Target, a bacterial PIN domain-containing protein: MALKLLVDTNIIIYHANGDQTLSNYLDKNHIHVSVFSEMELLSYSKITVQEEILLKEYLNAVTIIGFTDQLKNRAIELRRKFNLKLLDAIIAATSLEYGYTFFTADEDFRKIDNFDFVLYKR

Starting design, a 69-residue minibinder: QPYLEILGSSGRYAFYEEDGKYILRNLETDETYPTDDSANVLIERSSSASYVRFRSNGKIRYLPLRELQ

This is the structural model for those sequences.
Amino acid sequence: MALKLLVDTNIIIYHANGDQTLSNYLDKNHIHVSVFSEMELLSYSKITVQEEILLKEYLNAVTIIGFTDQLKNRAIELRRKFNLKLLDAIIAATSLEYGYTFFTADEDFRKIDNFDFVLYKR
Amino acid sequence: QPYLEILGSSGRYAFYEEDGKYILRNLETDETYPTDDSANVLIERSSSASYVRFRSNGKIRYLPLRELQ
Repeated sequence: MALKLLVDTNIIIYHANGDQTLSNYLDKNHIHVSVFSEMELLSYSKITVQEEILLKEYLNAVTIIGFTDQLKNRAIELRRKFNLKLLDAIIAATSLEYGYTFFTADEDFRKIDNFDFVLYKR
Repeated sequence: QPYLEILGSSGRYAFYEEDGKYILRNLETDETYPTDDSANVLIERSSSASYVRFRSNGKIRYLPLRELQ
């Protein structure tokens, strides 16, 4: 059965660049990405043409999740309660609202009490 | 060697490959569980809890991960 996953910018970069361990966990599943993660990736000021092509190819193959009032309200709560960066709060809210299994390499998500997620350890 | 750490308020687990086999390890008890497929270890959430869901020896199994209040 295909799983519904949410990945953040670090995971996208590793996966798009051919990380075999992530491919083993991710390739058969439905990958979702927040529109804010897409914006962050494609707006990097030093992005090369080759990097942009690779990332756009990746993002065309995944489901992009837009912003809603429900996500906004949840992100406000999370950001206030756990002193999160705005993007991290939005991503955590997306995982909780849609029930996606969240993959990240960012240890900072540990500071969210009662939040289950998957941490990729390199 | 890279691995996954699966984190929740009621459980912590590592998921990794060892000698061509996928292993789920409870990081609090050190118990291990063979898994049939790397792609079938996930967090499953219900109204009252979340679990690590995986297939082991052809059967779907659940381990506690988070209790919802």

The site centred on the target strand running from F117 to K121. The binder's first strand paired with it, with Y3, E5 and L7 making backbone hydrogen bonds to target K121, L119 and F117, respectively. Binder L4 lay against a hydrophobic patch formed by target Y25, F103, V118 and Y120, and binder E5 formed a salt bridge with target R110. In the target loop leading into the strand, D116 was surrounded by binder I43, R45, S50, L65 and R66. Binder F15 and S38 met the target helix that carries N24 and Y25.

All structures were computed, as was every verdict on whether a mutation strengthened binding, weakened it or left it alone; nothing was measured. Each round was made on the best design up to that point, called the template, and compared with it.

Round 1 tested F15N, in the binder's second strand, and the mutation was predicted to diminish binding. The phenylalanine had rested against target Y25, whereas the asparagine hydrogen-bonded to it. Binder S38 and A39 also lost contacts with target N24 and K28. A new hydrogen bond was apparently a poor exchange for aromatic packing here, and F15 stayed.

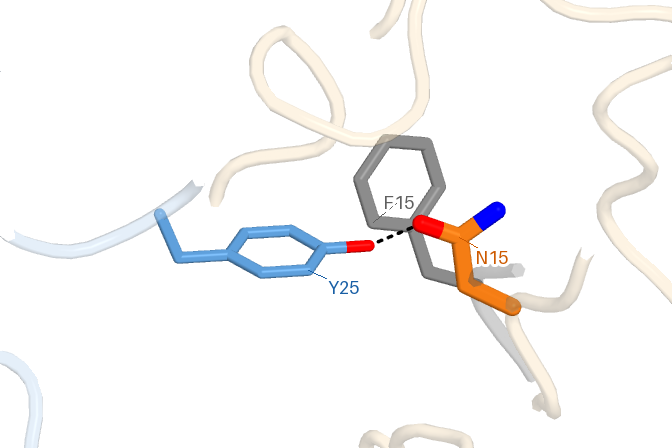
F15N beside target Y25, with the old side chain in gray, the new one in orange and the target in blue. Dashes in these pictures mark polar contacts in a single prediction; some don't hold up in repeat predictions, and the text doesn't count them.

In round 2, L7V in the first strand was predicted to boost binding. Leucine had reached target R110, F117 and L119, while valine touched only F117 and kept the backbone hydrogen bond to it. Elsewhere, the backbone of binder V41 gained a hydrogen bond to target Y25, although binder P2, I6 and S38 lost some packing. Valine is β-branched and favors strand geometry, which may have mattered more than the lost surface. The L7V design became the template.

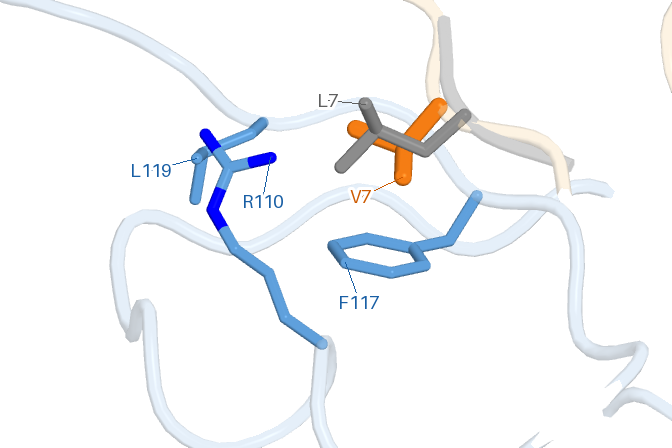
L7V with target R110, F117 and L119.

G8Q, in the loop after the first strand, was predicted to diminish binding sharply in round 3. The glycine had only grazed target D116, and with glutamine the binder could not be placed reliably on the target. There were thus no new contacts to interpret, but the loop may need glycine's small size or unusual backbone angles. The mutation was dropped.

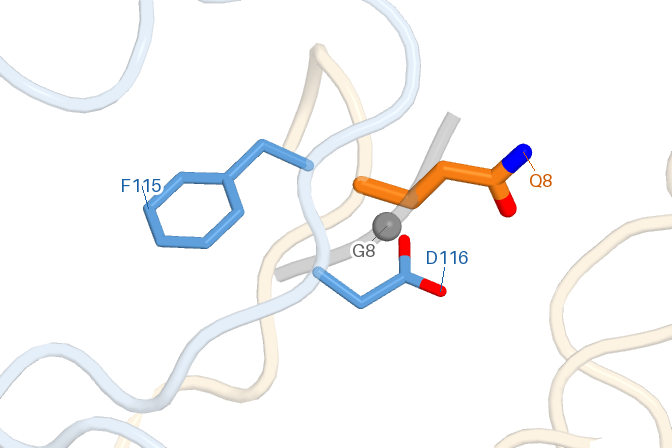
G8Q near target F115 and D116.

Round 4 introduced I6N into the first strand and was predicted to diminish binding. Isoleucine had made only marginal contact with target F117, and asparagine was similarly loose against F117 and V118, so the contacts did not explain the result. Asparagine's polarity and low strand propensity are plausible causes. The template kept I6.

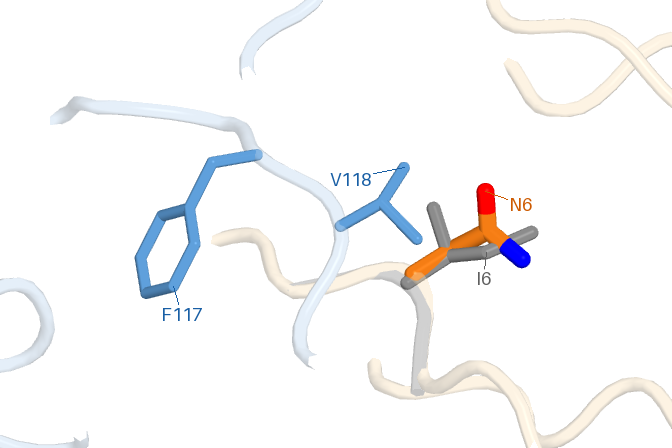
I6N alongside target F117 and V118.

With R45K in round 5, predicted binding was essentially unchanged. From the binder's fifth strand, arginine had formed a salt bridge with target D116 and hydrogen bonds to the backbone of target Y100 and D116. Lysine scarcely reached D116, and binder S9 lost its hydrogen bond to target N114. This polar network seemed to contribute less than its appearance suggested, perhaps because binder R66 also paired with D116. With no gain, R45 was retained.

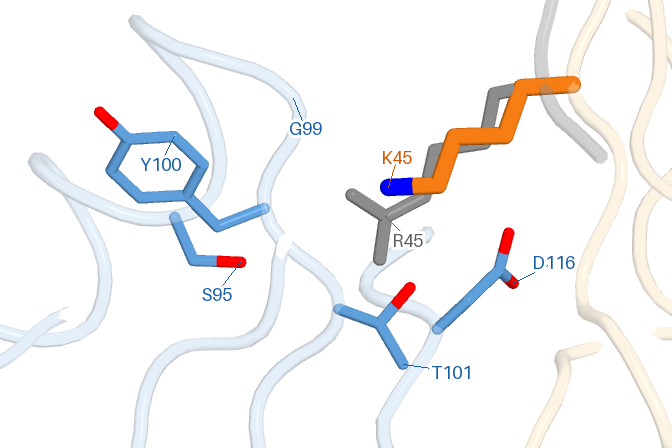
R45K with target S95, G99, Y100, T101 and D116.

L42V, also in the fifth strand, was predicted to preserve binding in round 6. Leucine and valine both sat against target L3, so the shorter side chain appeared sufficient for that contact. The template did not change.

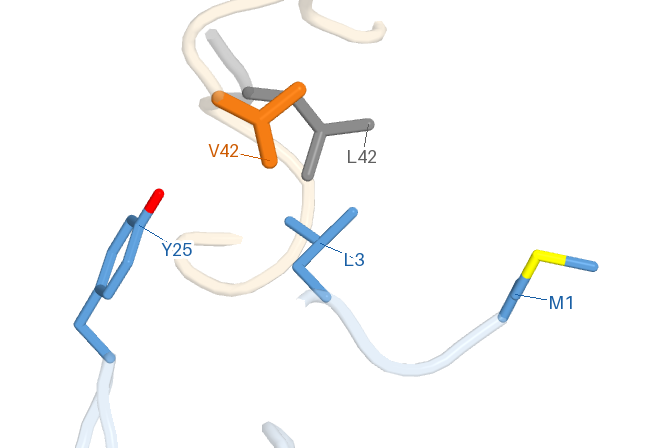
L42V among target M1, L3 and Y25.

Round 7 returned to the first strand with V7Y, which was predicted to diminish binding. Tyrosine kept the packing and backbone hydrogen bond with target F117 and extended to target R110. Binder P2, I43 and R45 gained contacts too, but the hydrogen bond from binder V41 to target Y25 disappeared. The large ring may have shifted how the binder sat, at a cost the added contacts did not repay. V7 remained.

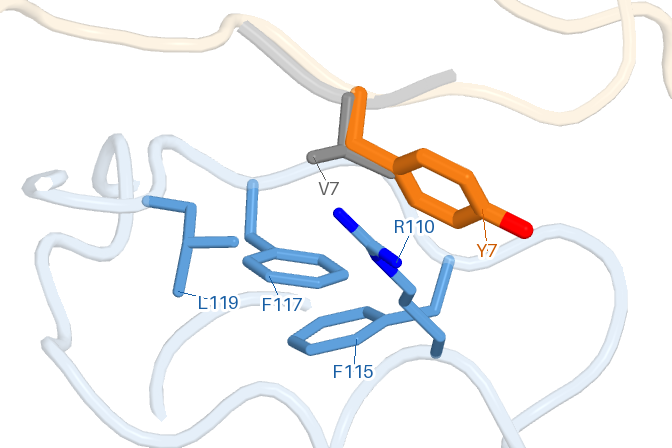
V7Y with target R110, F115, F117 and L119.

In round 8, L65F in the seventh strand was predicted to diminish binding greatly. Both side chains lay against target D116. Around them, binder I43 traded target T101 for D116 and F117, binder S38 gained contact with target Y25, and binder S9 lost its hydrogen bond to target N114. These shifts did not readily account for so large an effect, though a rigid ring may have crowded the residues around D116. Leucine was kept.

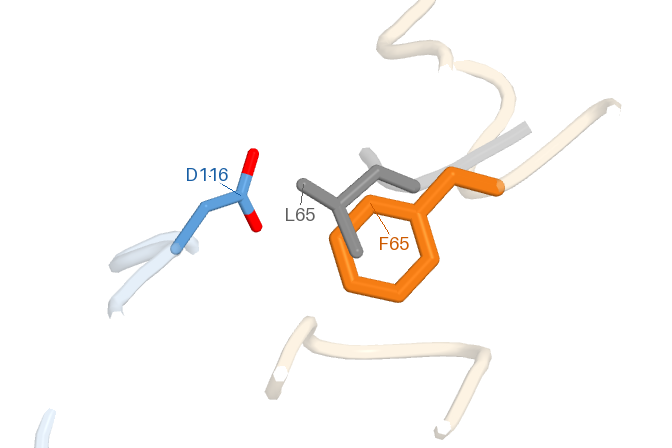
L65F next to target D116.

Y22N, the third-strand mutation of round 9, left predicted binding about where it was. Tyrosine had just brushed target N24, and asparagine made no lasting contact with the target, as might be expected at the edge of an interface. It was not carried forward.

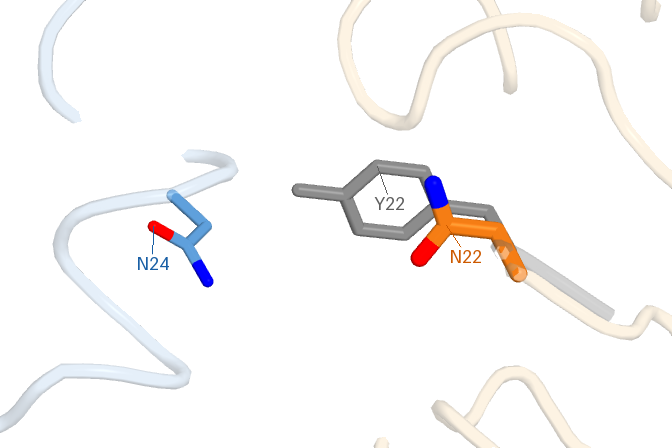
Y22N and target N24.

Round 10 placed P2I just ahead of the first strand and was predicted to diminish binding. Proline had leaned on the ring of target Y120, but isoleucine found no stable partner. A new salt bridge between binder E5 and target K121 did not make up the difference. Proline's compact ring often stacks well on aromatic residues and may also have steadied this end of the chain, and it stayed in the template.

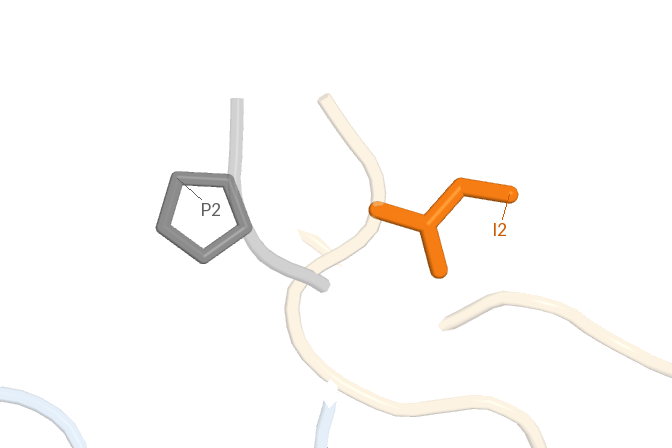
P2I, with the old binder laid onto the new pose and no target residue close enough to draw.

Round 11 combined G8R/R53M, in a loop and the sixth strand, and the pair was predicted to diminish binding severely. Binder G8 and R53 had been in light contact with target D116 and M1, respectively, and the mutant gave no trustworthy bound arrangement. Neither mutation was tested alone, although the resemblance to G8Q cast suspicion on the loss of glycine. Both were discarded.

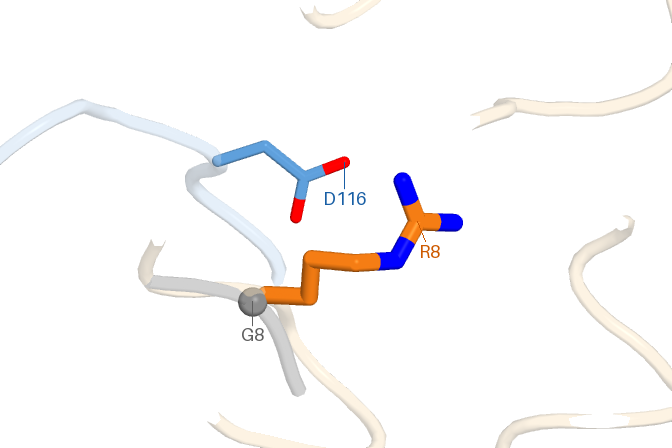
G8R near target D116.

V7F, in round 12, was predicted to diminish binding by a wide margin. Phenylalanine kept the backbone hydrogen bond to target F117 and spread over target R110, F117 and L119, and binder R12 no longer sat near the like-charged R110. As with tyrosine, however, binder V41 lost its hydrogen bond to target Y25. Leucine, tyrosine and phenylalanine all lacked that bond and all fared worse than valine, suggesting that bulk here disturbed the fit elsewhere. The contacts did not show why phenylalanine cost more than tyrosine. The template again kept V7.

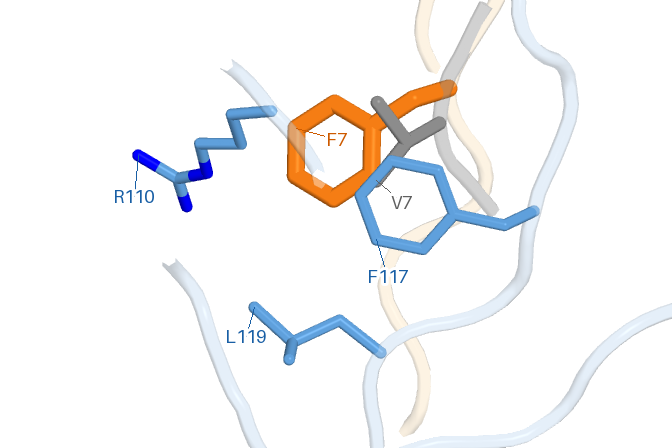
V7F with target R110, F117 and L119.

In round 13, L42H in the fifth strand was predicted to boost binding. Histidine touched target L3 as leucine had, while neighbouring binder I43 gained packing against target D116 and F117. Since valine had been neutral, the flat, partly polar ring may have seated this strand in a way the aliphatic residues did not. That reading is tentative, because I43 gained the same contacts with L65F. L42H joined L7V in the template.

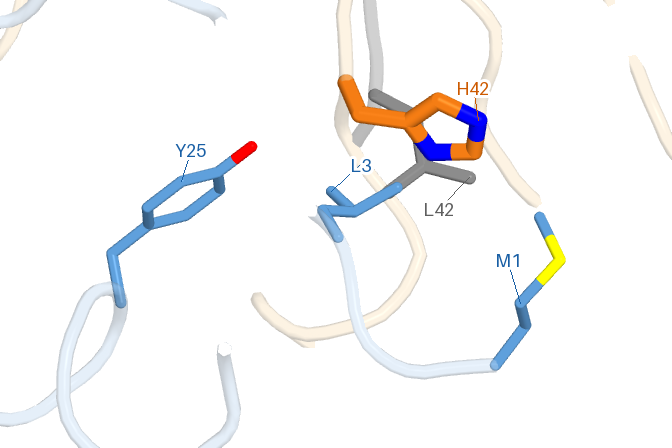
L42H among target M1, L3 and Y25.

The loop mutation S38D was predicted to make little difference to binding in round 14. Serine had hydrogen-bonded to the backbone of target N24 and rested against N24 and Y25, whereas aspartate only skimmed target K28. The serine's contacts thus looked dispensable, but the mutation offered no advantage and was not adopted.

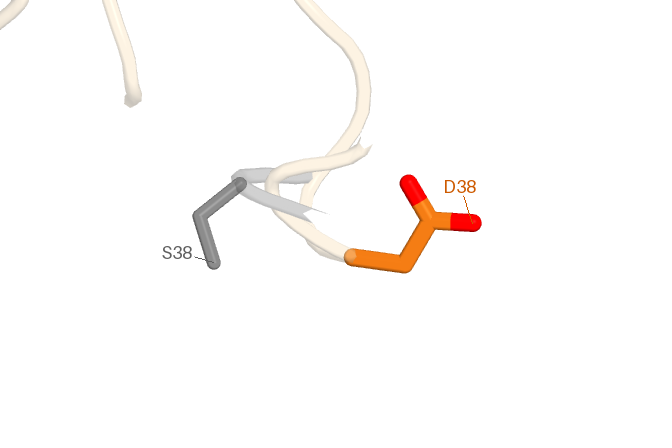
S38D, with the old binder superimposed on the new pose and no target residue near enough to show.

Round 15 paired the loop mutations S38A/S48D, and predicted binding again held steady. Alanine gave up the hydrogen bond and kept only faint contact with target N24 and Y25. Binder position 48 had no persistent target contact as either serine or aspartate. The result supported the view that position 38 was tolerant, and the template stayed as it was.

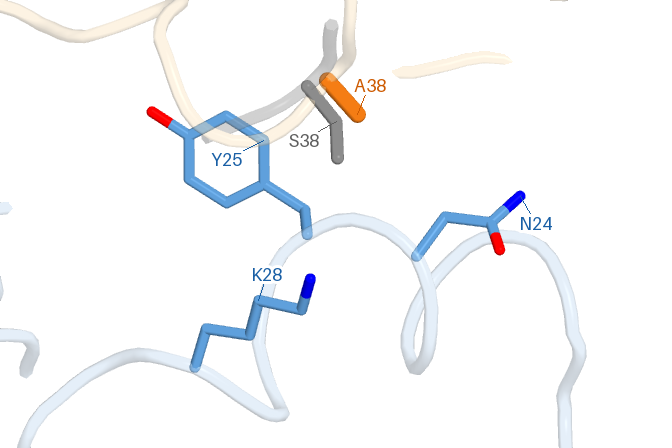
S38A with target N24, Y25 and K28.

E5Q, in the first strand, was predicted to diminish binding in round 16. Glutamine kept the backbone hydrogen bond to target L119 and added packing against it, but the salt bridge to target R110 became an ordinary hydrogen bond. Because the two side chains are nearly the same size, the lost negative charge was the likely cause, particularly with binder R12 also close to R110. Glutamate was retained.

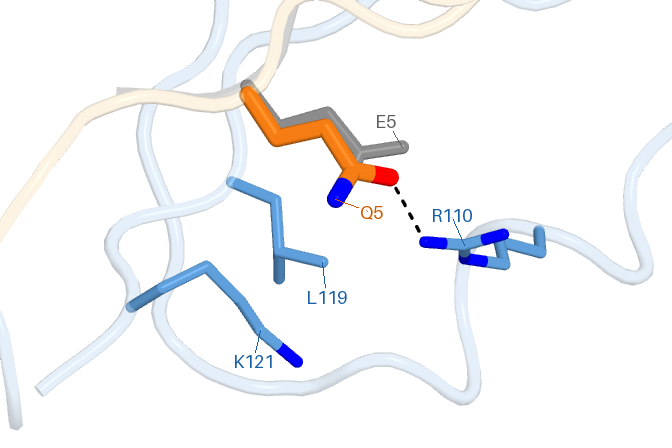
E5Q with target R110, L119 and K121.

Round 17 brought in I6F/G11A, which together were predicted to boost binding. In the first strand, isoleucine had hardly met target F117, whereas phenylalanine settled against target Y25 and V118, extending the hydrophobic contact made by binder L4. Position 11, in the second strand, had no regular target contact before or after. The aromatic packing is the more visible explanation, but alanine may have stabilized the binder's own sheet, and the two effects were not separated. Both mutations were kept.

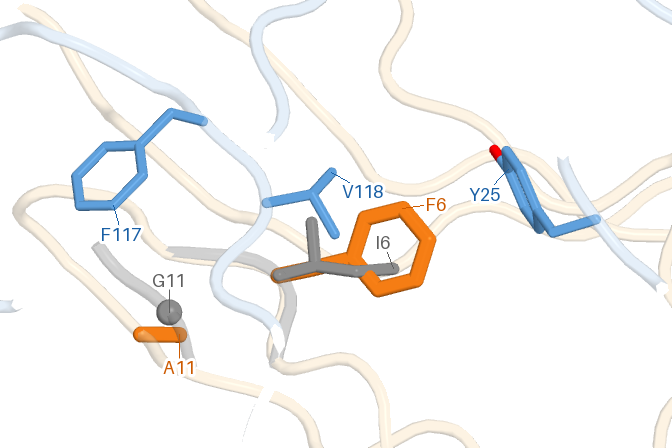
I6F/G11A with target Y25, F117 and V118.

The best design overall carried I6F/L7V/G11A/L42H and was predicted to bind far better than the starting design, with a confidently modelled interface.

Final sequence: QPYLEFVGSSARYAFYEEDGKYILRNLETDETYPTDDSANVHIERSSSASYVRFRSNGKIRYLPLRELQ

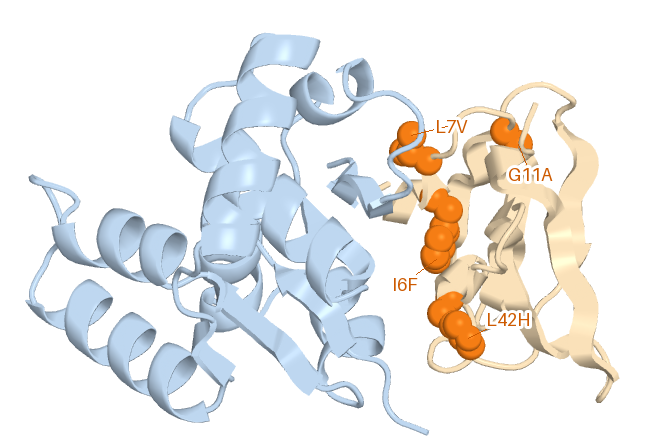
The whole final complex, with the target in pale blue, the binder in pale orange and the side chains that differ from the start as orange spheres.

For this target, the predictions favored a binder strand paired backbone to backbone with target F117 to K121 through binder positions 3, 5 and 7. Along that stretch they preferred proline at 2 against target Y120, a negative charge at 5 facing target R110, and compact valine at 7 against target F117. The patch around target Y25 and V118 was best covered by hydrophobic and aromatic side chains, here binder L4, F6 and F15, although L4 was never varied and F6 arrived together with A11. Near target D116, the predictions favored glycine at binder position 8 and leucine at 65, while histidine at 42, against target L3, did better than leucine or valine. Binder R45, S50 and R66 supplied polar contacts to D116, but lysine was tolerated at 45 and the other two were untested. Binder positions 22, 38 and 48 also accepted the mutations tried.

The changes to avoid, by these predictions, were aromatic rings at binder positions 7 and 65, a long side chain in place of G8, asparagine at 6 or 15, and loss of the proline at 2 or the charge at 5. Extra contacts alone were a poor guide, and the favored side chains were those that appeared to fit without disturbing the rest of the interface.